# Fitting a nanobody to an acidic helical surface

Burying a carboxylate costs it the water that normally surrounds it, and a binder has to repay that cost while still covering any nonpolar surface nearby. This site posed both problems at once, because its helices mixed glutamate and aspartate with leucine, valine and alanine. The target was a DUF1465 family protein from Erythrobacteraceae, and the binder was a 125-residue nanobody.

Target sequence: MPTRDINCEIIEELYSQALVLADDARTVFDLRRTDTAVQPDDLTRVALSIEGLRTTTRLMHVLAWLLNQRAYRSGELSAGQLARSGRLPDEPPADADNLALLEPATRALIEEGEALHARVARLDREWRANAGEPPVEELRGRITAAFARG

Starting nanobody: QVQLQESGGGLVQAGGSLRLSCAASGRTSSNYMMGWFRKAPGKEREFVAAILELSGSTYYADSVKGRFAFSRDNAKNTVYLQMNSLKPEDTAVYYCVAGDRYRINFSSASSYDYWGQGTQVTVSS

Computed backbone of the complex, before any changes:
């Protein structure tokens, strides 16, 4: 059995952070809780709805990406399966005007979600770039991204 | 399983500056939030500042905004609190804190799982 690589540790760390953030996002943006809040004005209500959807979407895509990486490294997905399902979708950034209307804790959560998404996006680009270079069968003697495993 | 060690406290005259440091050891990869609280004699613990791990965003109590600056040295797993324009009311034991998950109420002491021993800051008039 091959030993775990440093990328596995990175994935597990990010996954733990993503779970914590997603749990807090569910609490903050759960629409069922509208009955417990002071009624915000129309602009604040729209800002919360827009940024909540964006944040939830960012976190959902991050978690899906991380779960696929974990499944590949555990042997549950092949390299080819990972390649077909593994791209991290782009997300529009939070709107600064919307953020200005939101409470500090809510803004902080949105910003943490953006930072996590950006970090995962950078890893996705870097790891795909490494995998893309060796499609000419040069292989580094290690597990490579989906394209090399066929 | 995080251990926090504060340093940099001391005696300073009003208007002066101090920089507190907090070194984290143990399993620090799970520190999602870090912050500072303070306790003055006869008062309850008070939120001072927080820094969120992923974004690096900082948040401050109203009483310290514009005077204190929270920063992080990524290479040393250390955070700092630069305290400028110190007032006698800033006299307190300052505690470094860390939580292993984000909590919506980052200004509440109950949101933090790990606490340092504290460092005394005394501001004389």
């Amino acid at each position: 059995m091959p030993t775990r690589d440093i990328n596995c540790e990175i994935i597990e760390e990010l996954y733990s952070q993503a779970l914590v953030l997603a749990d807090d996002a569910r609490t903050v943006f759960d629409l069922r809780r509208t009955d417990t809040a002071v009624q915000p004005d129309d602009l604040t209500r729209v800002a919360l709805s827009i940024e909540g959807l964006r944040t939830t979407t960012r976190l959902m895509h991050v978690l899906a990406w991380l779960l696929n990486q974990r499944a590949y490294r555990s042997g549950e997905l092949s390299a080819g399966q990972l390649a077909r399902s593994g791209r991290l979708p782009d997300e529009p950034p939070a709107d600064a005007d919307n953020l200005a209307l939101l409470e500090p804790a809510t803004r902080a959560l949105i910003e943490e979600g953006e930072a996590l998404h950006a970090r995962v996006a950078r890893l996705d680009r870097e790891w795909r770039a490494n995998a893309g270079e060796p499609p000419v069968e040069e292989l580094r003697g290690r597990i490579t991204a989906a394209f090399a495993r066929g | 399983q995080v251990q926090l060690q504060e340093s940099g406290g001391g005696l300073v005259q009003a208007g002066g500056s101090l920089r507190l440091s907090c070194a984290a050891s143990g399993r620090t990869s799970s520190n999602y939030m870090m912050g500072w609280f303070r306790k003055a004699p006869g008062k309850e613990r008070e939120f001072v500042a927080a820094i969120l791990e992923l974004s690096g965003s900082t948040y401050y109590a109203d009483s310290v905004k514009g005077r204190f600056a929270f920063s992080r040295d990524n290479a040393k797993n250390t955070v700092y609190l630069q305290m400028n324009s110190l007032k006698p009311e800033d006299t307190a034991v300052y505690y470094c804190v860390a939580g292993d998950r984000y909590r919506i109420n980052f200004s509440s002491a109950s949101s933090y799982d790990y606490w340092g021993q504290g460092t005394q800051v005394t501001v004389s008039s």

All structures and binding changes described here were computed, and none was measured at the bench. Residues are numbered sequentially along each chain, without an antibody numbering scheme, and every swap was made in the nanobody. Each variant was compared with the parent sequence, meaning the best design up to that point.

In the starting model, the nanobody's CDR2 loop lay against target Glu111 and Glu112. From CDR3, Arg101, Tyr102, Ile104 and Phe106 reached target Val20, Leu109, Val28 and Ala105, respectively.

## 1. L54K

The predicted consequence of L54K for complex formation was a loss. Leu54 in CDR2 had rested against target Gln17 and Leu116 while its backbone hydrogen-bonded to Glu112. With lysine there, the complex could not be modelled reliably. A positive charge might seem suited to an acidic target, but this spot probably called for leucine's compact nonpolar side chain. The parent sequence was kept.

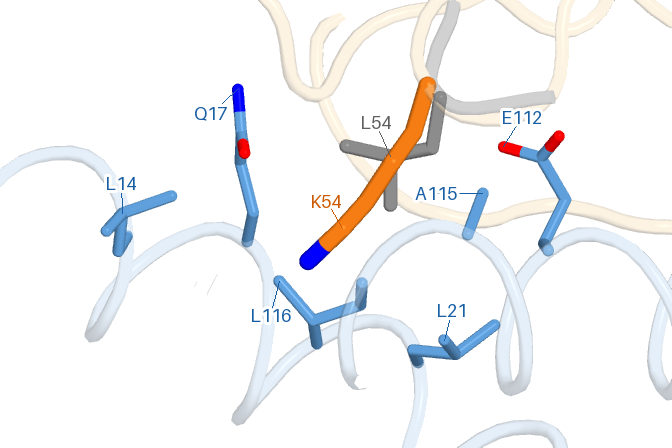
L54K overlaid on the parent's pose near target Gln17, Glu112 and Leu116, with the old side chain gray, the new one orange and target residues blue. Dashes in these pictures mark polar contacts in a single prediction; the discussion ignores those that don't recur across predictions.

## 2. Y32Q+S55D

When Y32Q+S55D was introduced, predicted binding declined, and the pair was dropped. Tyr32 in CDR1 had no consistent target contact, whereas Ser55 in CDR2 touched target Glu111 and hydrogen-bonded to Glu112 through both backbone and side chain. The variant gave no dependable pose. Repulsion between aspartate and the glutamates was a plausible cause, although the two swaps were not separated.

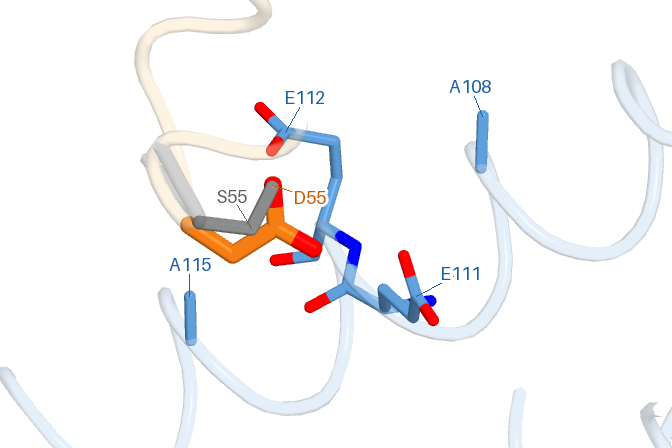
S55D overlaid on the parent's pose beside target Glu111 and Glu112.

## 3. S55P

With S55P, affinity was expected to decrease. Proline has neither the hydroxyl nor the backbone NH that Ser55 could offer to target Glu112, and its ring restricts the shape of a loop. Any of these differences might explain why the model found no convincing placement. Ser55 stayed in the parent sequence.

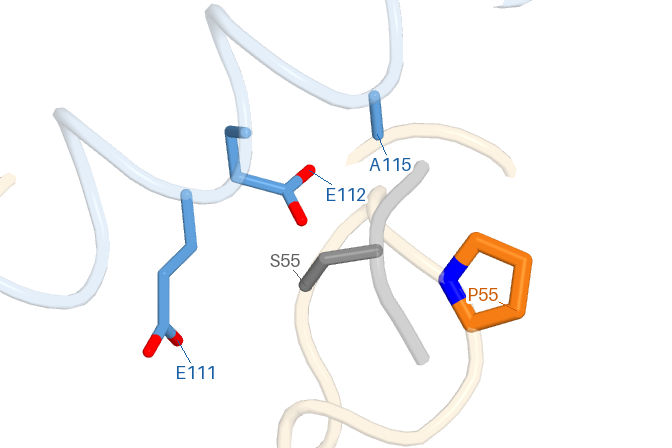
S55P overlaid on the parent's pose near target Glu111, Glu112 and Ala115.

## 4. E53L+R101N

Evaluation of E53L+R101N indicated that the pair hurt predicted binding, so it was set aside. Glu53 in CDR2 had only grazed target Glu112, while Arg101 in CDR3 had lain against target Val20. The variant's pose was too uncertain to interpret. Asparagine lacks arginine's reach and charge, which may have mattered, but the leucine could also have contributed.

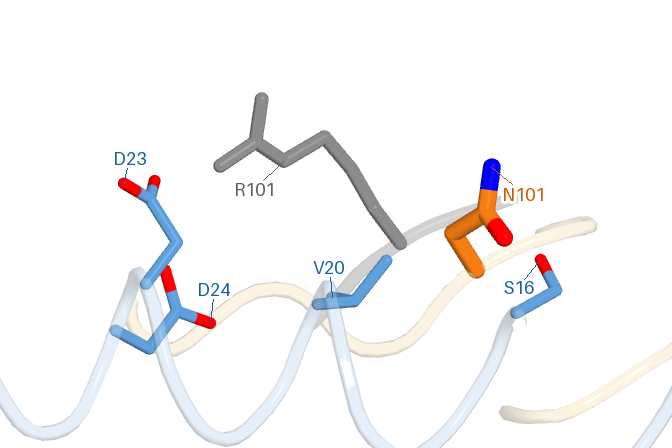
R101N with target Ser16, Val20, Asp23 and Asp24.

## 5. L52T

L52T reinforced the modelled interaction. Leu52 in CDR2 had pressed against target Glu112 with no polar group to offer it. Threonine kept that contact and added a hydrogen bond, which probably made the carboxylate easier to bury. Elsewhere, the nanobody's Tyr32 came into contact with target Val20. This variant became the parent sequence.

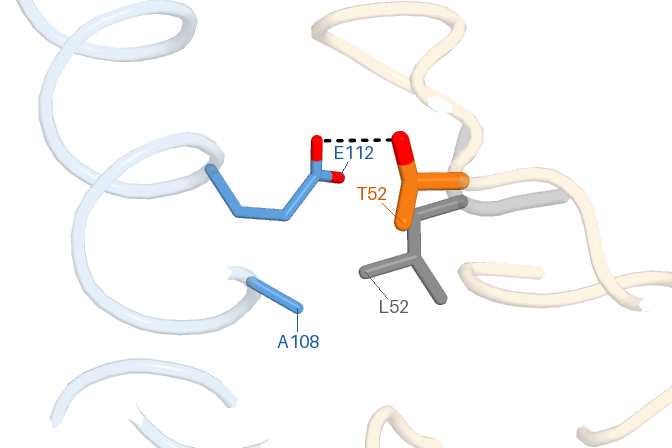
L52T beside target Ala108 and Glu112.

## 6. R101Y

For R101Y, the computed effect on complex formation was a large loss. Arginine's contact with target Val20 gave way to a complex with no trustworthy pose. Since neither tyrosine here nor asparagine in variant 4 had served, the position appeared to favor a long, flexible, positive side chain. Arg101 was retained.

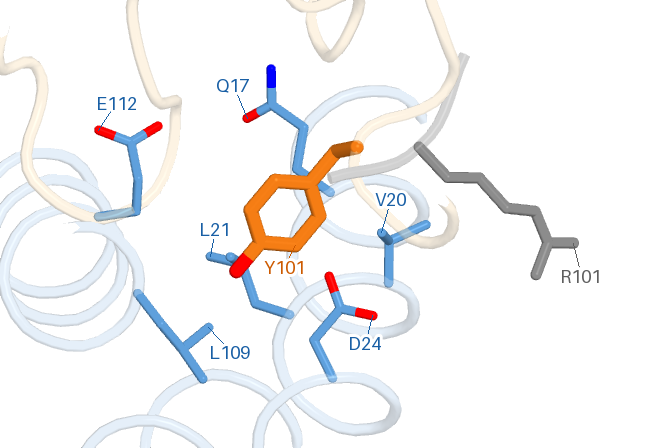
R101Y overlaid on the parent's pose near target Gln17, Val20 and Asp24.

## 7. E53K+S55A+G99V+D100K

Once E53K+S55A+G99V+D100K was introduced, predicted binding improved. Glu53 had only brushed target Gln17 and Glu112, whereas Lys53 made a backbone hydrogen bond to Glu112. Ala55 gave up serine's side-chain bond to Glu112 but kept the backbone bond and sat against Glu111, so the hydroxyl was dispensable in this setting. CDR3 positions 99 and 100 made no persistent target contact before or after. The nanobody's Tyr59 gained a contact with target Pro104, and Tyr32 left Val20.

Replacing two acids with lysines plausibly suited the acidic surface, though no single swap could be credited. All four were carried forward.

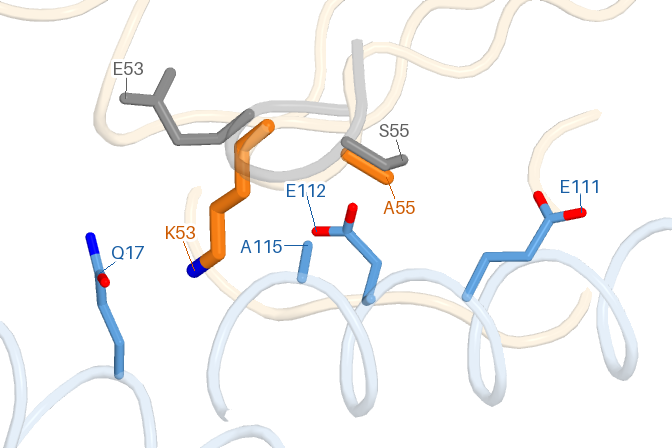
S55A and E53K near target Gln17, Glu111 and Glu112.

## 8. N105H+F106D

With N105H+F106D, affinity was predicted to increase greatly, and the pose shifted. Asn105 in CDR3 had made no lasting target contact. His105 nestled among target Asp24, Val28, Ala105, Thr106 and Leu109, hydrogen-bonding through its backbone to Asp24 and through its side chain to the backbone of Thr106. Phe106 had touched target Pro104 and Ala105, but Asp106 held no regular contact.

The change spread along the nanobody. Tyr102 left target Ala108 and Leu109 and now lay at Gln17 and Glu112, while Ile104 left Val28. Lys100 reached target Glu13, Leu54 reached Ala115 and Ser57 reached Ala108.

Histidine's flat, polar ring seemed well matched to a nonpolar patch with a backbone partner at its edge. Removing phenylalanine may also have freed the loop to move. Both swaps entered the parent sequence.

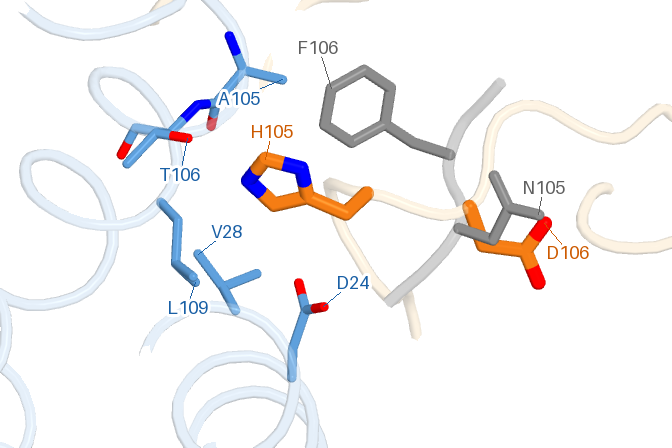
N105H and F106D with target Asp24, Val28, Ala105, Thr106 and Leu109, the earlier binder overlaid on the new pose.

## 9. K53W+H105D

Modelling of K53W+H105D showed that the pair hurt predicted binding badly. Trp53 leaned on target Gln17 and lost the backbone bond to Glu112. Asp105 kept none of histidine's contacts, perhaps because a carboxylate was unwelcome among nonpolar residues and next to target Asp24.

The pose moved, and the nanobody's Lys100 came away from target Glu13. New contacts, including a salt bridge from Arg101 to target Asp23, evidently did not compensate. Neither swap was kept.

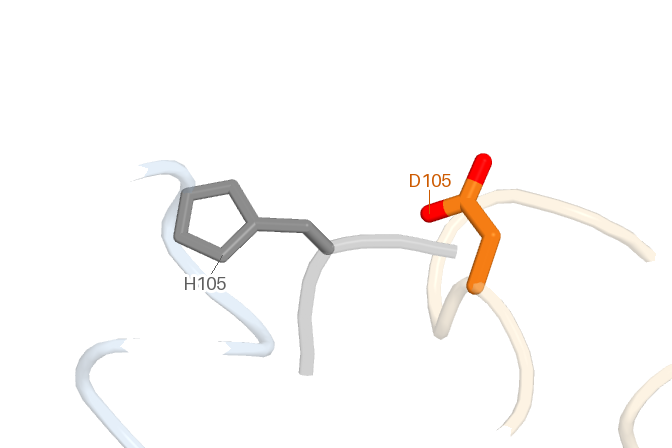
H105D with the earlier binder overlaid on the new pose and no target residue close enough to be drawn.

## 10. L54F+R103L+I104P+H105L

L54F+R103L+I104P+H105L severely undermined the modelled interaction, and the variant was discarded. In the parent, Leu54 covered target Glu112, Ala115 and Leu116, and Arg103 formed salt bridges with Asp23 and Asp24. Ile104 lay across target Ala105, Ala108, Leu109 and Glu112, and its backbone joined that of His105 in hydrogen-bonding to Asp24.

No credible pose remained. The swaps removed a charge, a backbone NH and the histidine ring together, so the partners of Asp24 were a likely casualty, but blame could not be apportioned.

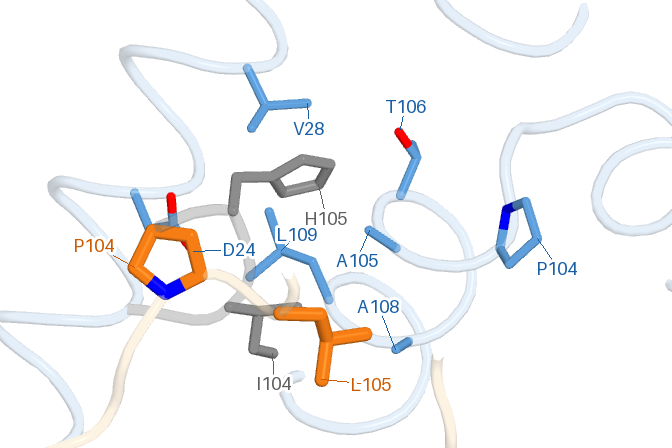
I104P and H105L overlaid on the parent's pose near target Asp24, Val28, Ala105 and Leu109.

## 11. K53A+K100E+Y102V+H105L

The predicted result of K53A+K100E+Y102V+H105L was a large loss in complex formation. Ala53 lost the backbone bond to target Glu112, and Glu100 lost lysine's salt bridge to Glu13, as would be expected from reversing the charge. Val102 touched target Gln17, Leu21 and Glu112 without tyrosine's hydrogen bonds. Leu105 settled against target Pro104, Ala105 and Ala108, without histidine's bonds to Asp24 and Thr106.

The nanobody's Arg103 also lost its salt bridge to target Asp23, while Asn31 and Tyr59 found new hydrogen bonds. Nonpolar contact seemed a poor substitute for the polar pairings given up, and the parent sequence stood.

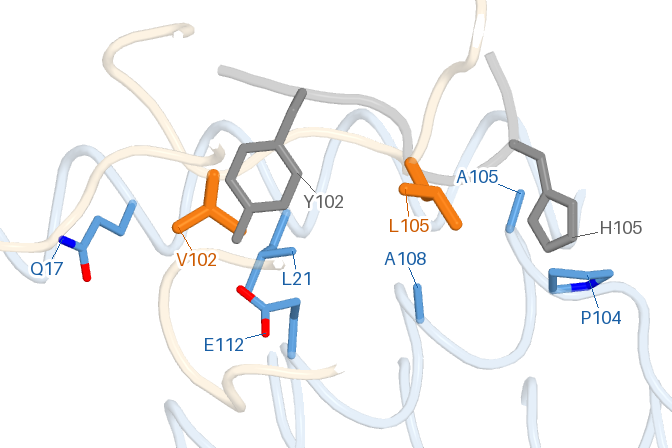
H105L and Y102V with target Gln17, Leu21, Pro104, Ala105 and Glu112, the earlier binder overlaid on the new pose.

## 12. Y102I

When Y102I was introduced alone, predicted binding declined sharply. Tyr102 had spanned target Gln17 and Glu112, bonding to the first through its backbone and to the second through its hydroxyl. Ile102 made no stable contact, and the nanobody adopted a different pose. Like valine in variant 11, isoleucine lacked the length and polar tip that apparently let tyrosine bridge the two residues. Tyr102 was kept.

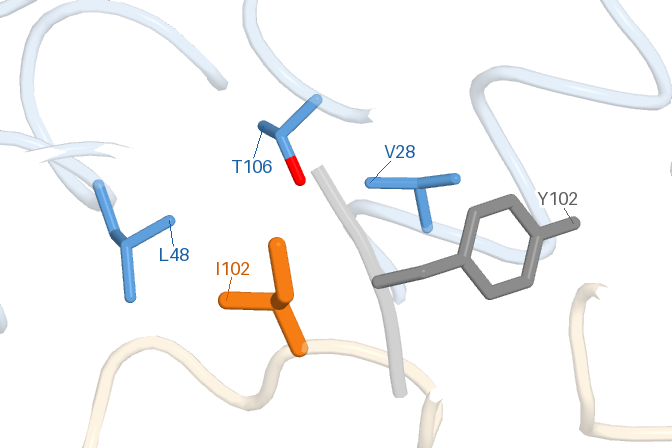
Y102I with target Val28, Leu48 and Thr106, the earlier binder overlaid on the new pose.

## 13. R103L

With R103L, affinity was expected to fall steeply. Arg103 had paired with target Asp23 and Asp24 and hydrogen-bonded to Thr27. Leucine could do none of this, and the model no longer placed the nanobody with any certainty. This swap alone was thus enough to cause a loss like that of variant 10, probably by leaving the acidic pair without a countercharge. It was not adopted.

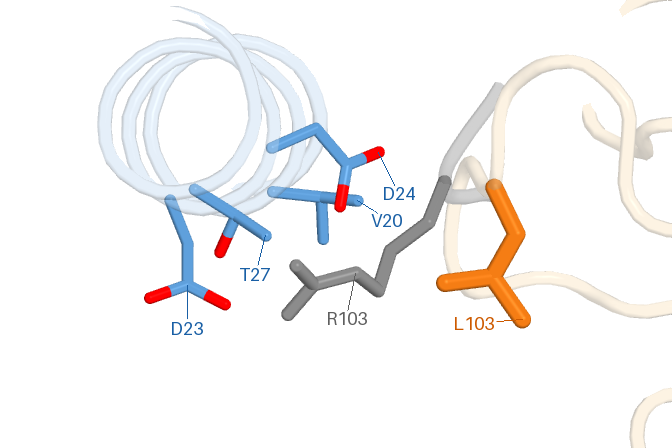
R103L with target Val20, Asp23, Asp24 and Thr27.

## 14. T52L+K53E+A55S+H105N

On evaluation, T52L+K53E+A55S+H105N hurt predicted binding greatly. These swaps restored four starting residues, removing Thr52's hydroxyl from target Glu112, returning an acid to position 53 and taking histidine out of the patch around target Val28 and Leu109. No reliable pose emerged. The remaining Val99, Lys100 and Asp106 were evidently insufficient to hold the modelled interface, and the parent sequence was unchanged.

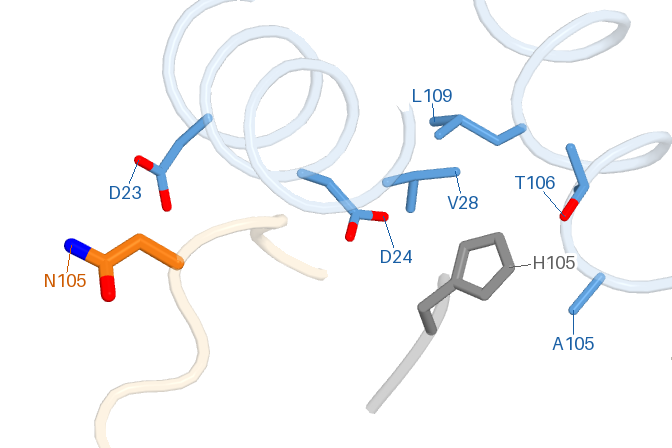
H105N overlaid on the parent's pose near target Asp24, Val28, Thr106 and Leu109.

## 15. K53R+A55S+K100D+H105L

K53R+A55S+K100D+H105L strongly undermined the computed interaction and was not carried forward. Lys53 and Ala55 had bonded to target Glu112 through their backbones, which arginine and serine could in principle also do. The likelier causes were an acid replacing Lys100 opposite target Glu13 and the loss of the His105 ring, both echoing variant 11. The pose was too uncertain to check this.

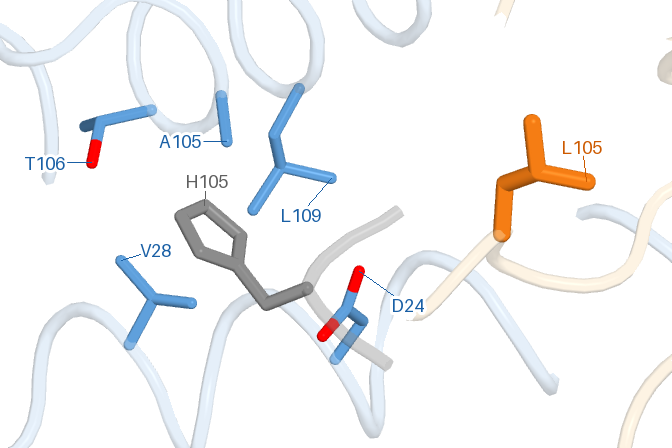
H105L overlaid on the parent's pose near target Asp24, Val28, Ala105, Thr106 and Leu109.

## The resulting design and what the site favors

The best design was variant 8, which carried L52T+E53K+S55A+G99V+D100K+N105H+F106D. Its predicted binding was far better than that of the starting nanobody, and its interface was modelled with confidence.

Final nanobody: QVQLQESGGGLVQAGGSLRLSCAASGRTSSNYMMGWFRKAPGKEREFVAAITKLAGSTYYADSVKGRFAFSRDNAKNTVYLQMNSLKPEDTAVYYCVAVKRYRIHDSSASSYDYWGQGTQVTVSS

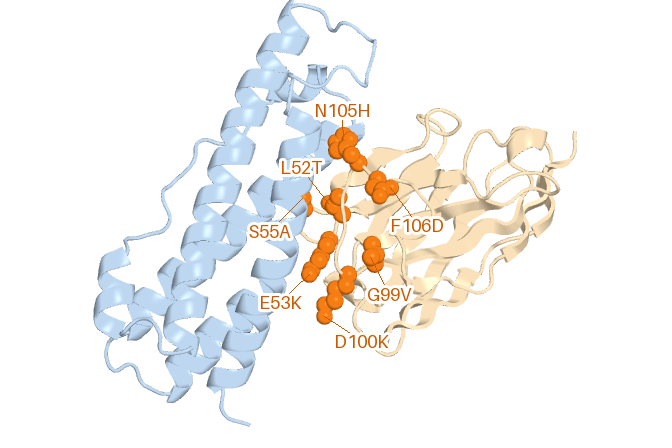
The whole final complex, with the target pale blue, the nanobody pale orange and side chains that differ from the start as orange spheres.

In CDR2, the predictions favored surrounding target Glu112 with hydrogen-bond donors, namely a threonine hydroxyl at position 52 and the backbone of Lys53, Leu54 and Ala55. Leucine suited position 54, against target Ala115 and Leu116, and a small neutral residue suited position 55. Ser57 bonded to target Glu111, and Tyr59 covered Pro104, Ala105 and Ala108, though neither was varied.

In CDR3, they favored Lys100 opposite target Glu13, Arg101 over Ser16 and Val20, Tyr102 between Gln17 and Glu112, and Arg103 at Asp23 and Asp24. Ile104 and His105 covered the nonpolar patch around target Leu109 while their backbones bonded to Asp24. Single swaps supported Thr52, Leu54, Arg101, Tyr102 and Arg103, whereas the case for Lys53, Lys100 and His105 rested on combined swaps.

The predictions argued against acids facing the target's carboxylates, proline where the backbone donates a hydrogen bond, lysine in place of Leu54, and purely nonpolar replacements for Tyr102, Arg103 or His105. Overall, they favored a binder that covers the nonpolar patches while giving each nearby carboxylate a hydrogen-bond donor or a positive charge.